Antibody edits against a cyanobacterial DUF1822 protein

Target, a DUF1822 domain-containing protein from Cyanophyceae, possibly a single domain of it: MTVAQSAKPSSSNIAVTLKRLIDLLEEDETDEYGILQPSQSAFKLAMRFVVEAYEAMGDSFPRASASTDEKGGIRLTWSKLEPECEVRLVCPADAEQQAYLYHELGDTYAVEQNVTTSILVQWLEWLNQA

Starting antibody Fv: VH: QVQLVQSGAEVKKPGASVKVSCKASGYTLTDNSVHWVRQAPGQGLEYMGWIKPDDGETNYAQKFQGRVTMTRDTSISTVYMEVRRLRSDDTAVYYCATNADYKQVWGQGTLVTVSS VL: DIVMTQSPSSLSASVGDRVTITCRASQNINNFIHWYQHEPGKAPKLLIYAANYLLGGVTSRFSGSGSGTDFTLTISTLQPEDFATYYCLQLNRWPYTFGGGTKVDIK

Co-folded model of the target and the binder:
């Protein structure tokens, strides 16, 4: 029996975001310029936020870029060019520090200390309007 | 604490140029964009444009394109806004502003009066 | 350019009144709007970010609402320090444009 199927769609936003996060773990621990690999606590926290936000948003979940900061925390960034806006989730390297959410519209910004998944989803839905 | 301090009031004739300075303190100038807004007498606020002091990139509202130039001197933590070929309707208070330390900070304003 | 039409252009109200100021955009701007307070002799102050986000240090008497083309700034219980001119600013599309302002005088 021959199965003919069309090609699968390109990677979903959640799949791309998860791959970008996992790729951070596959870096060398450090280089001449600092920490390349995130702390375990930052990674676990970032993964939790991404999975929970995807569960809430489904296909509306936008893809993030991901990077390790100089202390081993993780930054997840979503942005648009017009209007110029950004949402950035910061998961600190230190397990005793709380995640926070930066959001920006036209260079004006505010920060949500002690961010929750519902706050993250709220601002990602805001970003999707752009 | 974050501050923006602007140069003093100026009186100019039509056709001249004016260059207003905006000196930053309490933060690193190159970390944030600087915005310019003006208010003519009896009128509302008008957005003019911005400069990114780190690389000098600018964006001007169409109305000001070709007459306004924004520059910086990072060695003295200062940005400048110049208006050329002044007209009487350029009489206004000019403000600089930035976003630093989780708040928006404005200069005190600079009155530019254009009269013959 | 996107035109922001504010109304009323001025109003007088008593301390304790509920005050409502509106902005209408010439096209859809989603939630990409700020509200400013401008007191005579002072620089403008950002009150409301992104239609309805109240900035830290701003009294909870202020609130913002609306989306699309119609937006409202509300002062729930007017105080003497709220005497000022209020402006909306759209940031949906370059160039950014202010509304014409609403002057609030206290009786």
């Amino acid at each position: 029996m021959t199965v003919a199927q069309s090609a699968k769609p390109s990677s979903s936003n959640i799949a791309v975001t998860l791959k970008r996060l996992i790729d951070l773990l596959e870096e060398d621990e450090t280089d001449e310029y600092g920490i390349l690999q995130p702390s375990q606590s930052a990674f676990k926290l970032a993964m939790r936020f991404v999975v929970e936000a995807y569960e809430a948003m489904g296909d509306s979940f936008p893809r993030a870029s991901a990077s390790t900061d100089e202390k081993g925390g993780i930054r997840l960034t979503w942005s648009k060019l017009e209007p110029e806006c950004e949402v950035r989730l910061v998961c600190p390297a230190d397990a005793e520090q709380q995640a926070y959410l930066y959001h920006e519209l036209g260079d004006t910004y505010a920060v949500e200390q002690n961010v929750t998944t519902s706050i993250l989803v709220q601002w990602l839905e805001w970003l999707n309007q752009a | 604490q974050v501050q923006l301090v602007q140069s003093g009031a100026e009186v100019k004739k039509p056709g001249a140029s004016v260059k207003v300075s905006c000196k930053a303190s309490g933060y690193t100038l190159t970390d944030n964009s600087v915005h310019w807004v003006r208010q003519a007498p009896g009128q509302g606020l008008e957005y003019m444009g911005w400069i990114k002091p780190d690389d000098g990139e600018t964006n001007y509202a169409q109305k000001f394109q070709g007459r306004v130039t924004m520059t910086r001197d990072t060695s003295i933590s200062t940005v400048y806004m110049e208006v050329r070929r002044l007209r009487s309707d350029d009489t206004a208070v000019y403000y600089c502003a930035t976003n630093a330390d989780y708040k928006q900070v404005w200069g005190q304003g600079t009155l530019v009066t254009v009269s013959s | 350019d996107i035109v922001m039409t504010q109304s009323p252009s001025s109003l007088s109200a008593s301390v304790g009144d509920r005050v409502t100021i509106t902005c209408r955009a010439s096209q859809n701007i989603n939630n990409f709007i700020h509200w400013y307070q401008h007191e005579p002799g002072k620089a403008p102050k950002l009150l409301i970010y992104a239609a309805n986000y109240l900035l830290g240090g701003v009294t909870s008497r202020f609130s913002g609402s609306g989306s699309g083309t119609d937006f409202t700034l509300t002062i729930s219980t007017l105080q003497p320090e709220d005497f000022a001119t209020y402006y909306c600013l759209q940031l949906n599309r370059w160039p950014y444009t202010f509304g014409g302002g609403t002057k609030v005088d206290i009786k």

The site combined a strand-and-loop stretch from His103 to Glu112, a neighboring segment from Glu82 to Cys85, and a helix bearing Trp123, Trp126 and Gln129, followed by Ala130. At the start, VH lay mainly against Asp107, Thr108, Tyr109 and Val111, while VL covered Leu105, its strand and the helix. Numbering runs sequentially along each chain shown; antibody residues are marked VH or VL, and unmarked residues belong to the target.

All structures and effects here came from computer prediction, and none was confirmed by experiment. Each variant was made from, and compared with, the best design so far, called the incumbent.

1. VL N30G removed a CDR-L1 side chain that lay against Gln129 and hydrogen-bonded to its backbone. The result was a predicted gain, and the variant became the incumbent. VL Gly30 only grazed Gln129, but the backbone of neighboring VL Asn31 now formed a hydrogen bond to that residue. Glycine, small and flexible, may have let the loop settle better against the end of the helix.

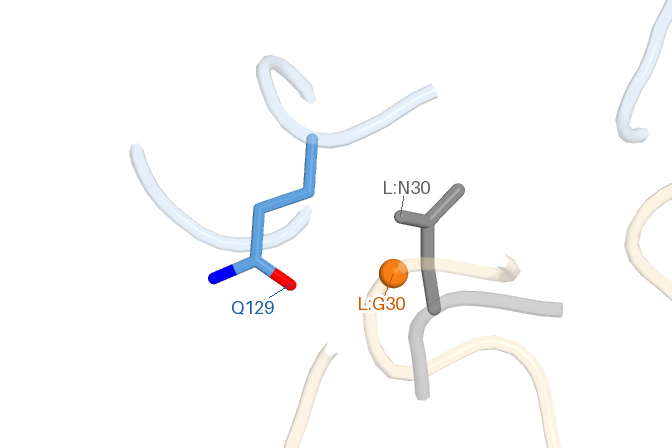
VL N30G beside Gln129, with the old side chain in gray, the new residue in orange and the target in blue. These views use one predicted model apiece and draw its polar contacts as dashes; the discussion ignores those that don't recur across predictions.

2. VL Y53G replaced a CDR-L2 tyrosine that rested on His103, Ala110, Glu112 and Trp123 and hydrogen-bonded to Glu112. Predicted affinity fell sharply. The variant could not be placed on the target with confidence, so its contacts were unknown. The ring had spanned strand and helix residues, and glycine presumably left that surface uncovered.

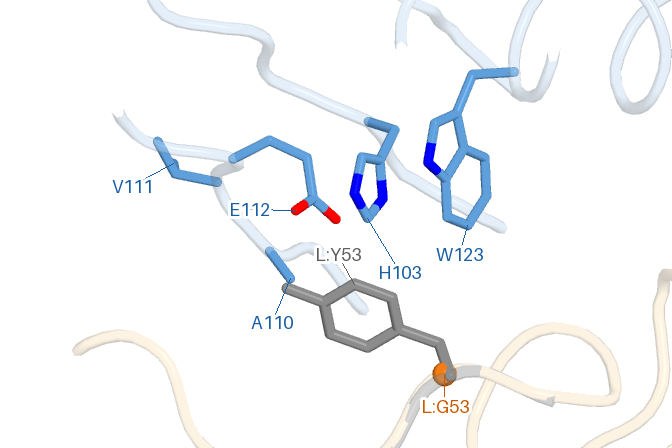
VL Y53G, laid onto the earlier design's pose, with His103, Ala110, Glu112 and Trp123.

3. VL Y49D changed a framework tyrosine that hydrogen-bonded to His103 and to the backbone of His103 and Glu104. It also contacted Leu105, Thr108, Tyr109 and Trp123. The calculation strongly disfavored the edit and gave no reliable binding geometry. Aspartate was probably too short to replace these contacts, and it would have brought negative charge into a partly hydrophobic patch near Glu104.

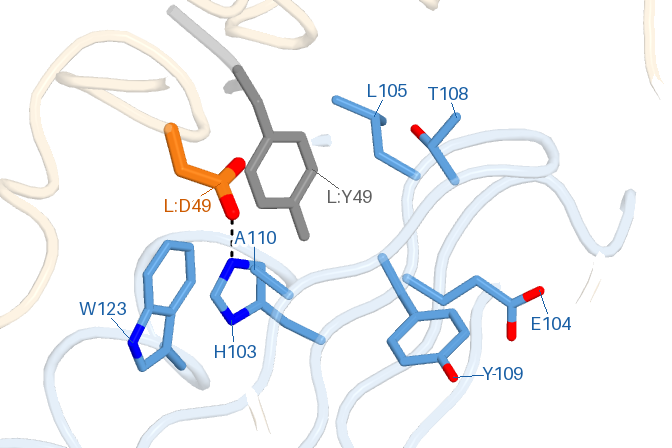
VL Y49D with His103, Glu104, Leu105, Thr108 and Trp123.

4. VH S33R altered a CDR-H1 serine that hydrogen-bonded to Asp107. Predicted affinity increased, and the edit was carried forward. VH Arg33 gave up that hydrogen bond but lay against Asp107 and reached Glu84 to form a salt bridge. A long, positively charged side chain appeared to suit the space between these acidic loop residues.

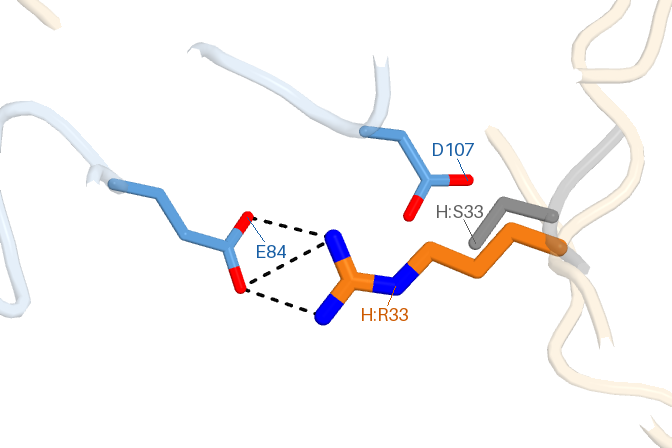
VH S33R with Glu84 and Asp107.

5. VL F32V exchanged the CDR-L1 ring that sat among Pro83, Leu105, Trp126 and Gln129 for a small branched side chain. This brought a large predicted loss. VL Val32 touched Pro83, Leu105 and Ala130 but no longer met Trp126 or Gln129. Elsewhere, the hydrogen bonds from VL Tyr53 to Glu112 and from the VL Trp94 backbone to Glu82 disappeared, as did the contact of VL Leu91 with Leu105. Underfilling this pocket seemed to disturb much of the VL interface.

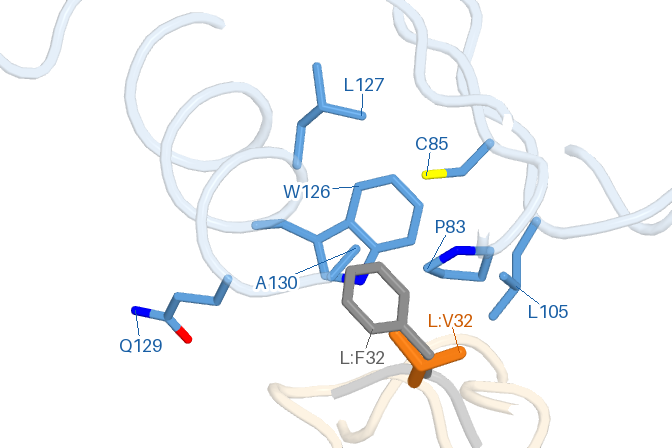
VL F32V with Pro83, Leu105, Trp126, Gln129 and Ala130.

6. VL L91I swapped a CDR-L3 leucine, which leaned on Leu105, for its isomer. The edit was computed to be strongly unfavorable. VL Ile91 still met Leu105, so the contacts did not explain the result. Isoleucine branches closer to the backbone, and that shape may have fitted poorly here.

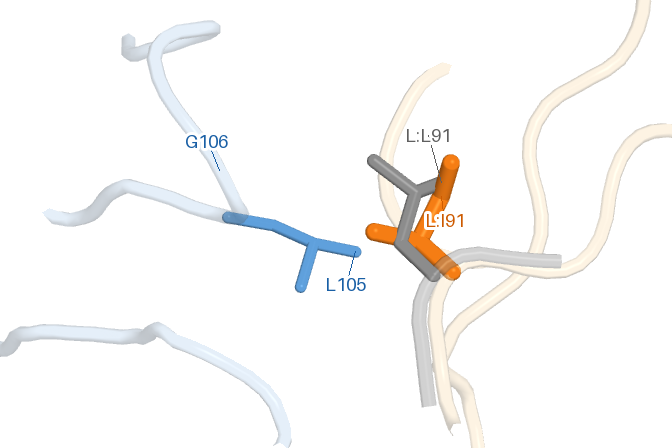
VL L91I with Leu105 and Gly106.

7. VL Y96W enlarged a CDR-L3 aromatic residue that had only brushed Glu84 and Gly106. The calculation favored this variant, which became the incumbent. VL Trp96 made firm contact with Gly106. Because glycine has no side chain, it leaves its backbone accessible, and the broader indole ring probably covered that surface better.

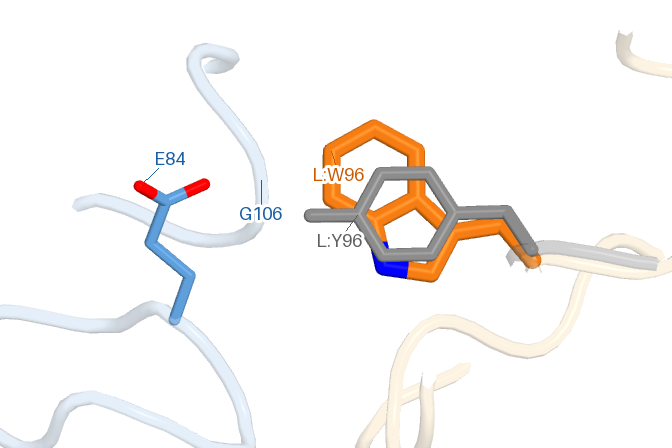
VL Y96W with Glu84 and Gly106.

8. VL G30R put a long side chain where glycine had made only faint contact with Gln129 and Ala130. Predicted affinity was lower, and the glycine stayed. VL Arg30 lay against both residues and hydrogen-bonded to the Gln129 backbone. However, VL Asn31 lost its backbone hydrogen bond and packing with Gln129 while gaining a bond to Trp126, and VL Ala50 lost contact with Trp123. With either asparagine or arginine, then, VL position 30 engaged Gln129 at the apparent expense of its neighbor's backbone bond.

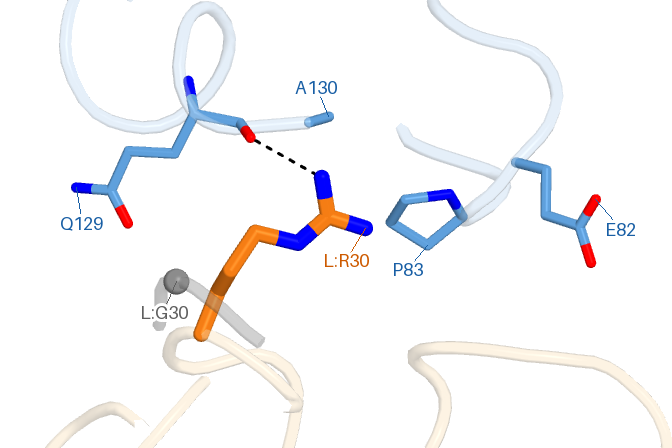
VL G30R with Gln129 and Ala130.

9. VL N31T changed that CDR-L1 neighbor, which rested on Gln129 and bonded to it through its own backbone. A predicted gain followed, making this variant the incumbent. VL Thr31 kept those interactions and added side-chain hydrogen bonds to Trp126 and Gln129. Elsewhere, VH Asn99 gained a hydrogen bond to Asp107 but lost contact with Thr108, and VL Ala50 drew away from Trp123. The likeliest benefit was a short hydroxyl-bearing side chain well placed for the polar groups of the helix.

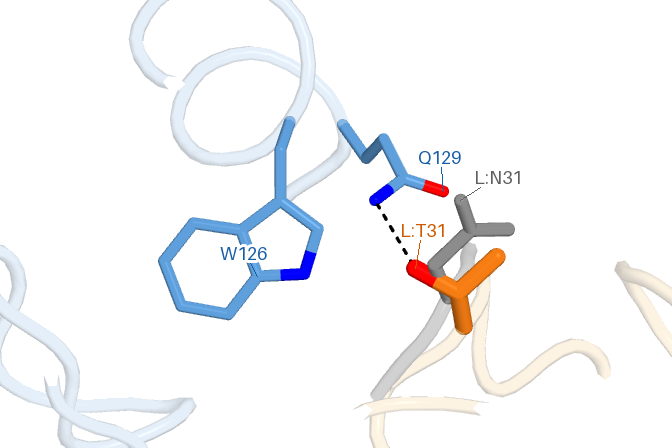
VL N31T with Trp126 and Gln129.

10. VL A50M lengthened a CDR-L2 alanine that sat against Trp126. Predicted affinity decreased steeply. VL Met50 touched Leu105 and Trp123 as well as Trp126, while VH Asn99 lost its recently gained bond to Asp107. The space was probably too tight for methionine, so that the extra hydrophobic contacts came at the cost of the overall fit.

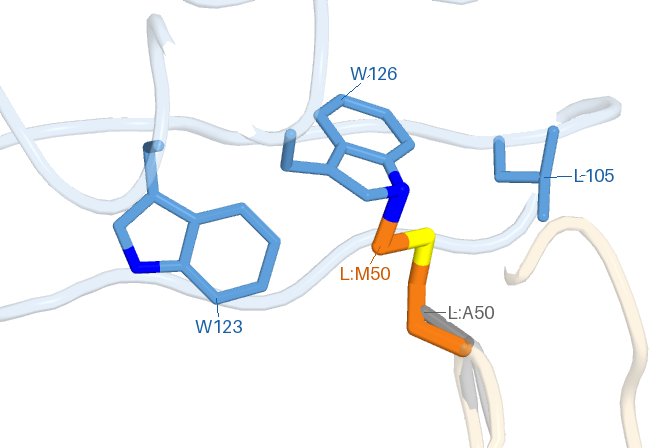
VL A50M with Leu105, Trp123 and Trp126.

11. VL F32L tried another aliphatic replacement for the phenylalanine, then in contact with Pro83, Leu105, Trp126, Gln129 and Ala130. It was computed to be unfavorable, though less severely than valine had been. VL Leu32 kept most of those partners and added Cys85, but lost Gln129. VL Thr31 also lost its side-chain bond and packing with Gln129, and VL Leu46 parted from Thr108. Leucine reached Trp126 where valine had not, yet neither seemed able to fill the pocket as the flat ring did.

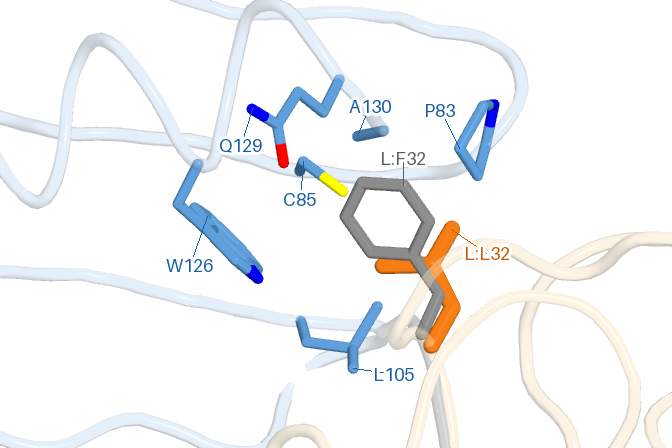
VL F32L with Pro83, Cys85, Leu105, Trp126, Gln129 and Ala130.

12. VL I33V trimmed a CDR-L1 residue that had only marginal contact with Leu105. Predicted affinity was essentially unchanged, and the incumbent remained. VL Val33 was just as peripheral, so the missing methyl group probably mattered little to the interface.

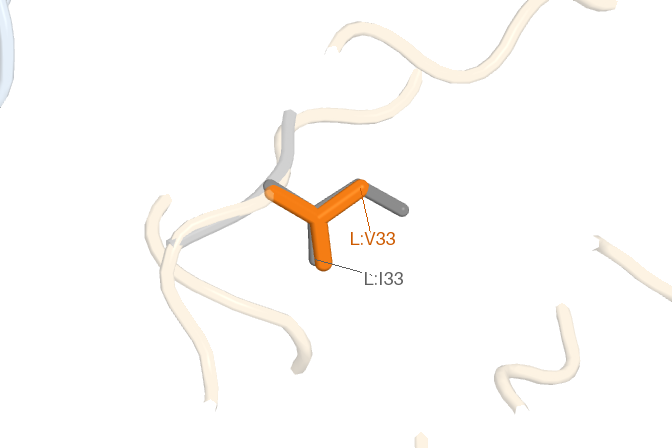
VL I33V, with no target residue close enough to be drawn.

13. VH R33K replaced the arginine that formed a salt bridge with Glu84 and lay against Asp107. The edit was computed to be about neutral and was not kept. VH Lys33 made the same contacts, suggesting that reach and positive charge mattered more than the particular charged group.

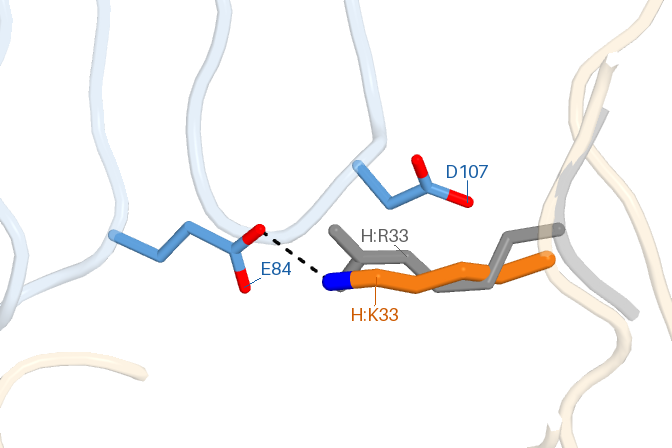
VH R33K with Glu84 and Asp107.

14. VH N99K changed a CDR-H3 asparagine that hydrogen-bonded to the side chain and backbone of Asp107 and rested on Asp107 and Tyr109. The calculation found no clear difference, so the asparagine stayed. VH Lys99 kept the packing but traded the hydrogen bonds for a salt bridge with Glu104, while VH Arg33 gained a salt bridge with Asp107. The new charge pairs may simply have offset the lost bonds.

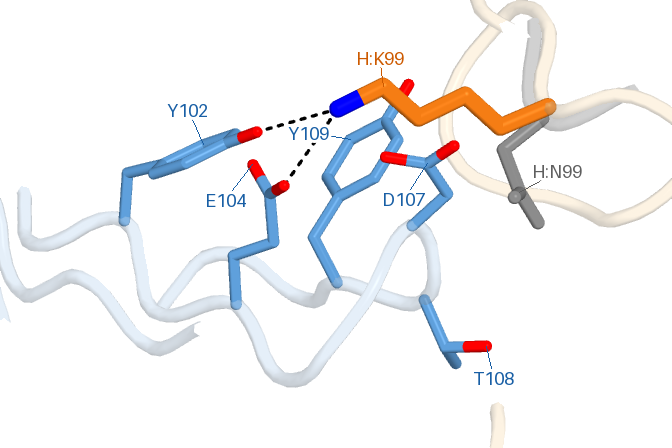
VH N99K with Glu104, Asp107 and Tyr109.

The best design overall was variant 9, carrying VH S33R and VL N30G + N31T + Y96W. It showed a large predicted gain over the start, with a confidently modelled interface.

Final sequence: VH: QVQLVQSGAEVKKPGASVKVSCKASGYTLTDNRVHWVRQAPGQGLEYMGWIKPDDGETNYAQKFQGRVTMTRDTSISTVYMEVRRLRSDDTAVYYCATNADYKQVWGQGTLVTVSS VL: DIVMTQSPSSLSASVGDRVTITCRASQNIGTFIHWYQHEPGKAPKLLIYAANYLLGGVTSRFSGSGSGTDFTLTISTLQPEDFATYYCLQLNRWPWTFGGGTKVDIK

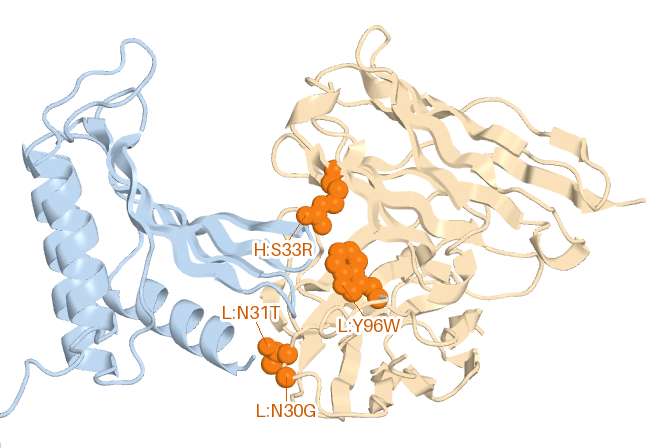
The final complex, with the target in pale blue, the antibody in pale orange and the side chains that differ from the start as orange spheres.

For this target, the predictions favored an aromatic core around Leu105, His103 and the helix tryptophans, supplied by VL Phe32, Tyr49 and Tyr53. Beside it they preferred a small VL Ala50, leucine at VL 91, and the broad ring of VL Trp96 over Gly106. At the end of the helix, they favored glycine at VL 30 and threonine at VL 31, whose hydrogen bonds reached Trp126 and Gln129.

On the acidic side, they favored a long positive residue at VH 33, either arginine or lysine, facing Glu84, and accepted asparagine or lysine at VH 99 beside Asp107. VH His35, Tyr102 and Gln104 also held the Asp107 to Val111 stretch, but were never varied. The calculations argued against shrinking the core aromatics, placing aspartate at VL 49, adding bulk at VL 30 or 50, and branching near the backbone at VL 91, even where the replacement touched more of the target.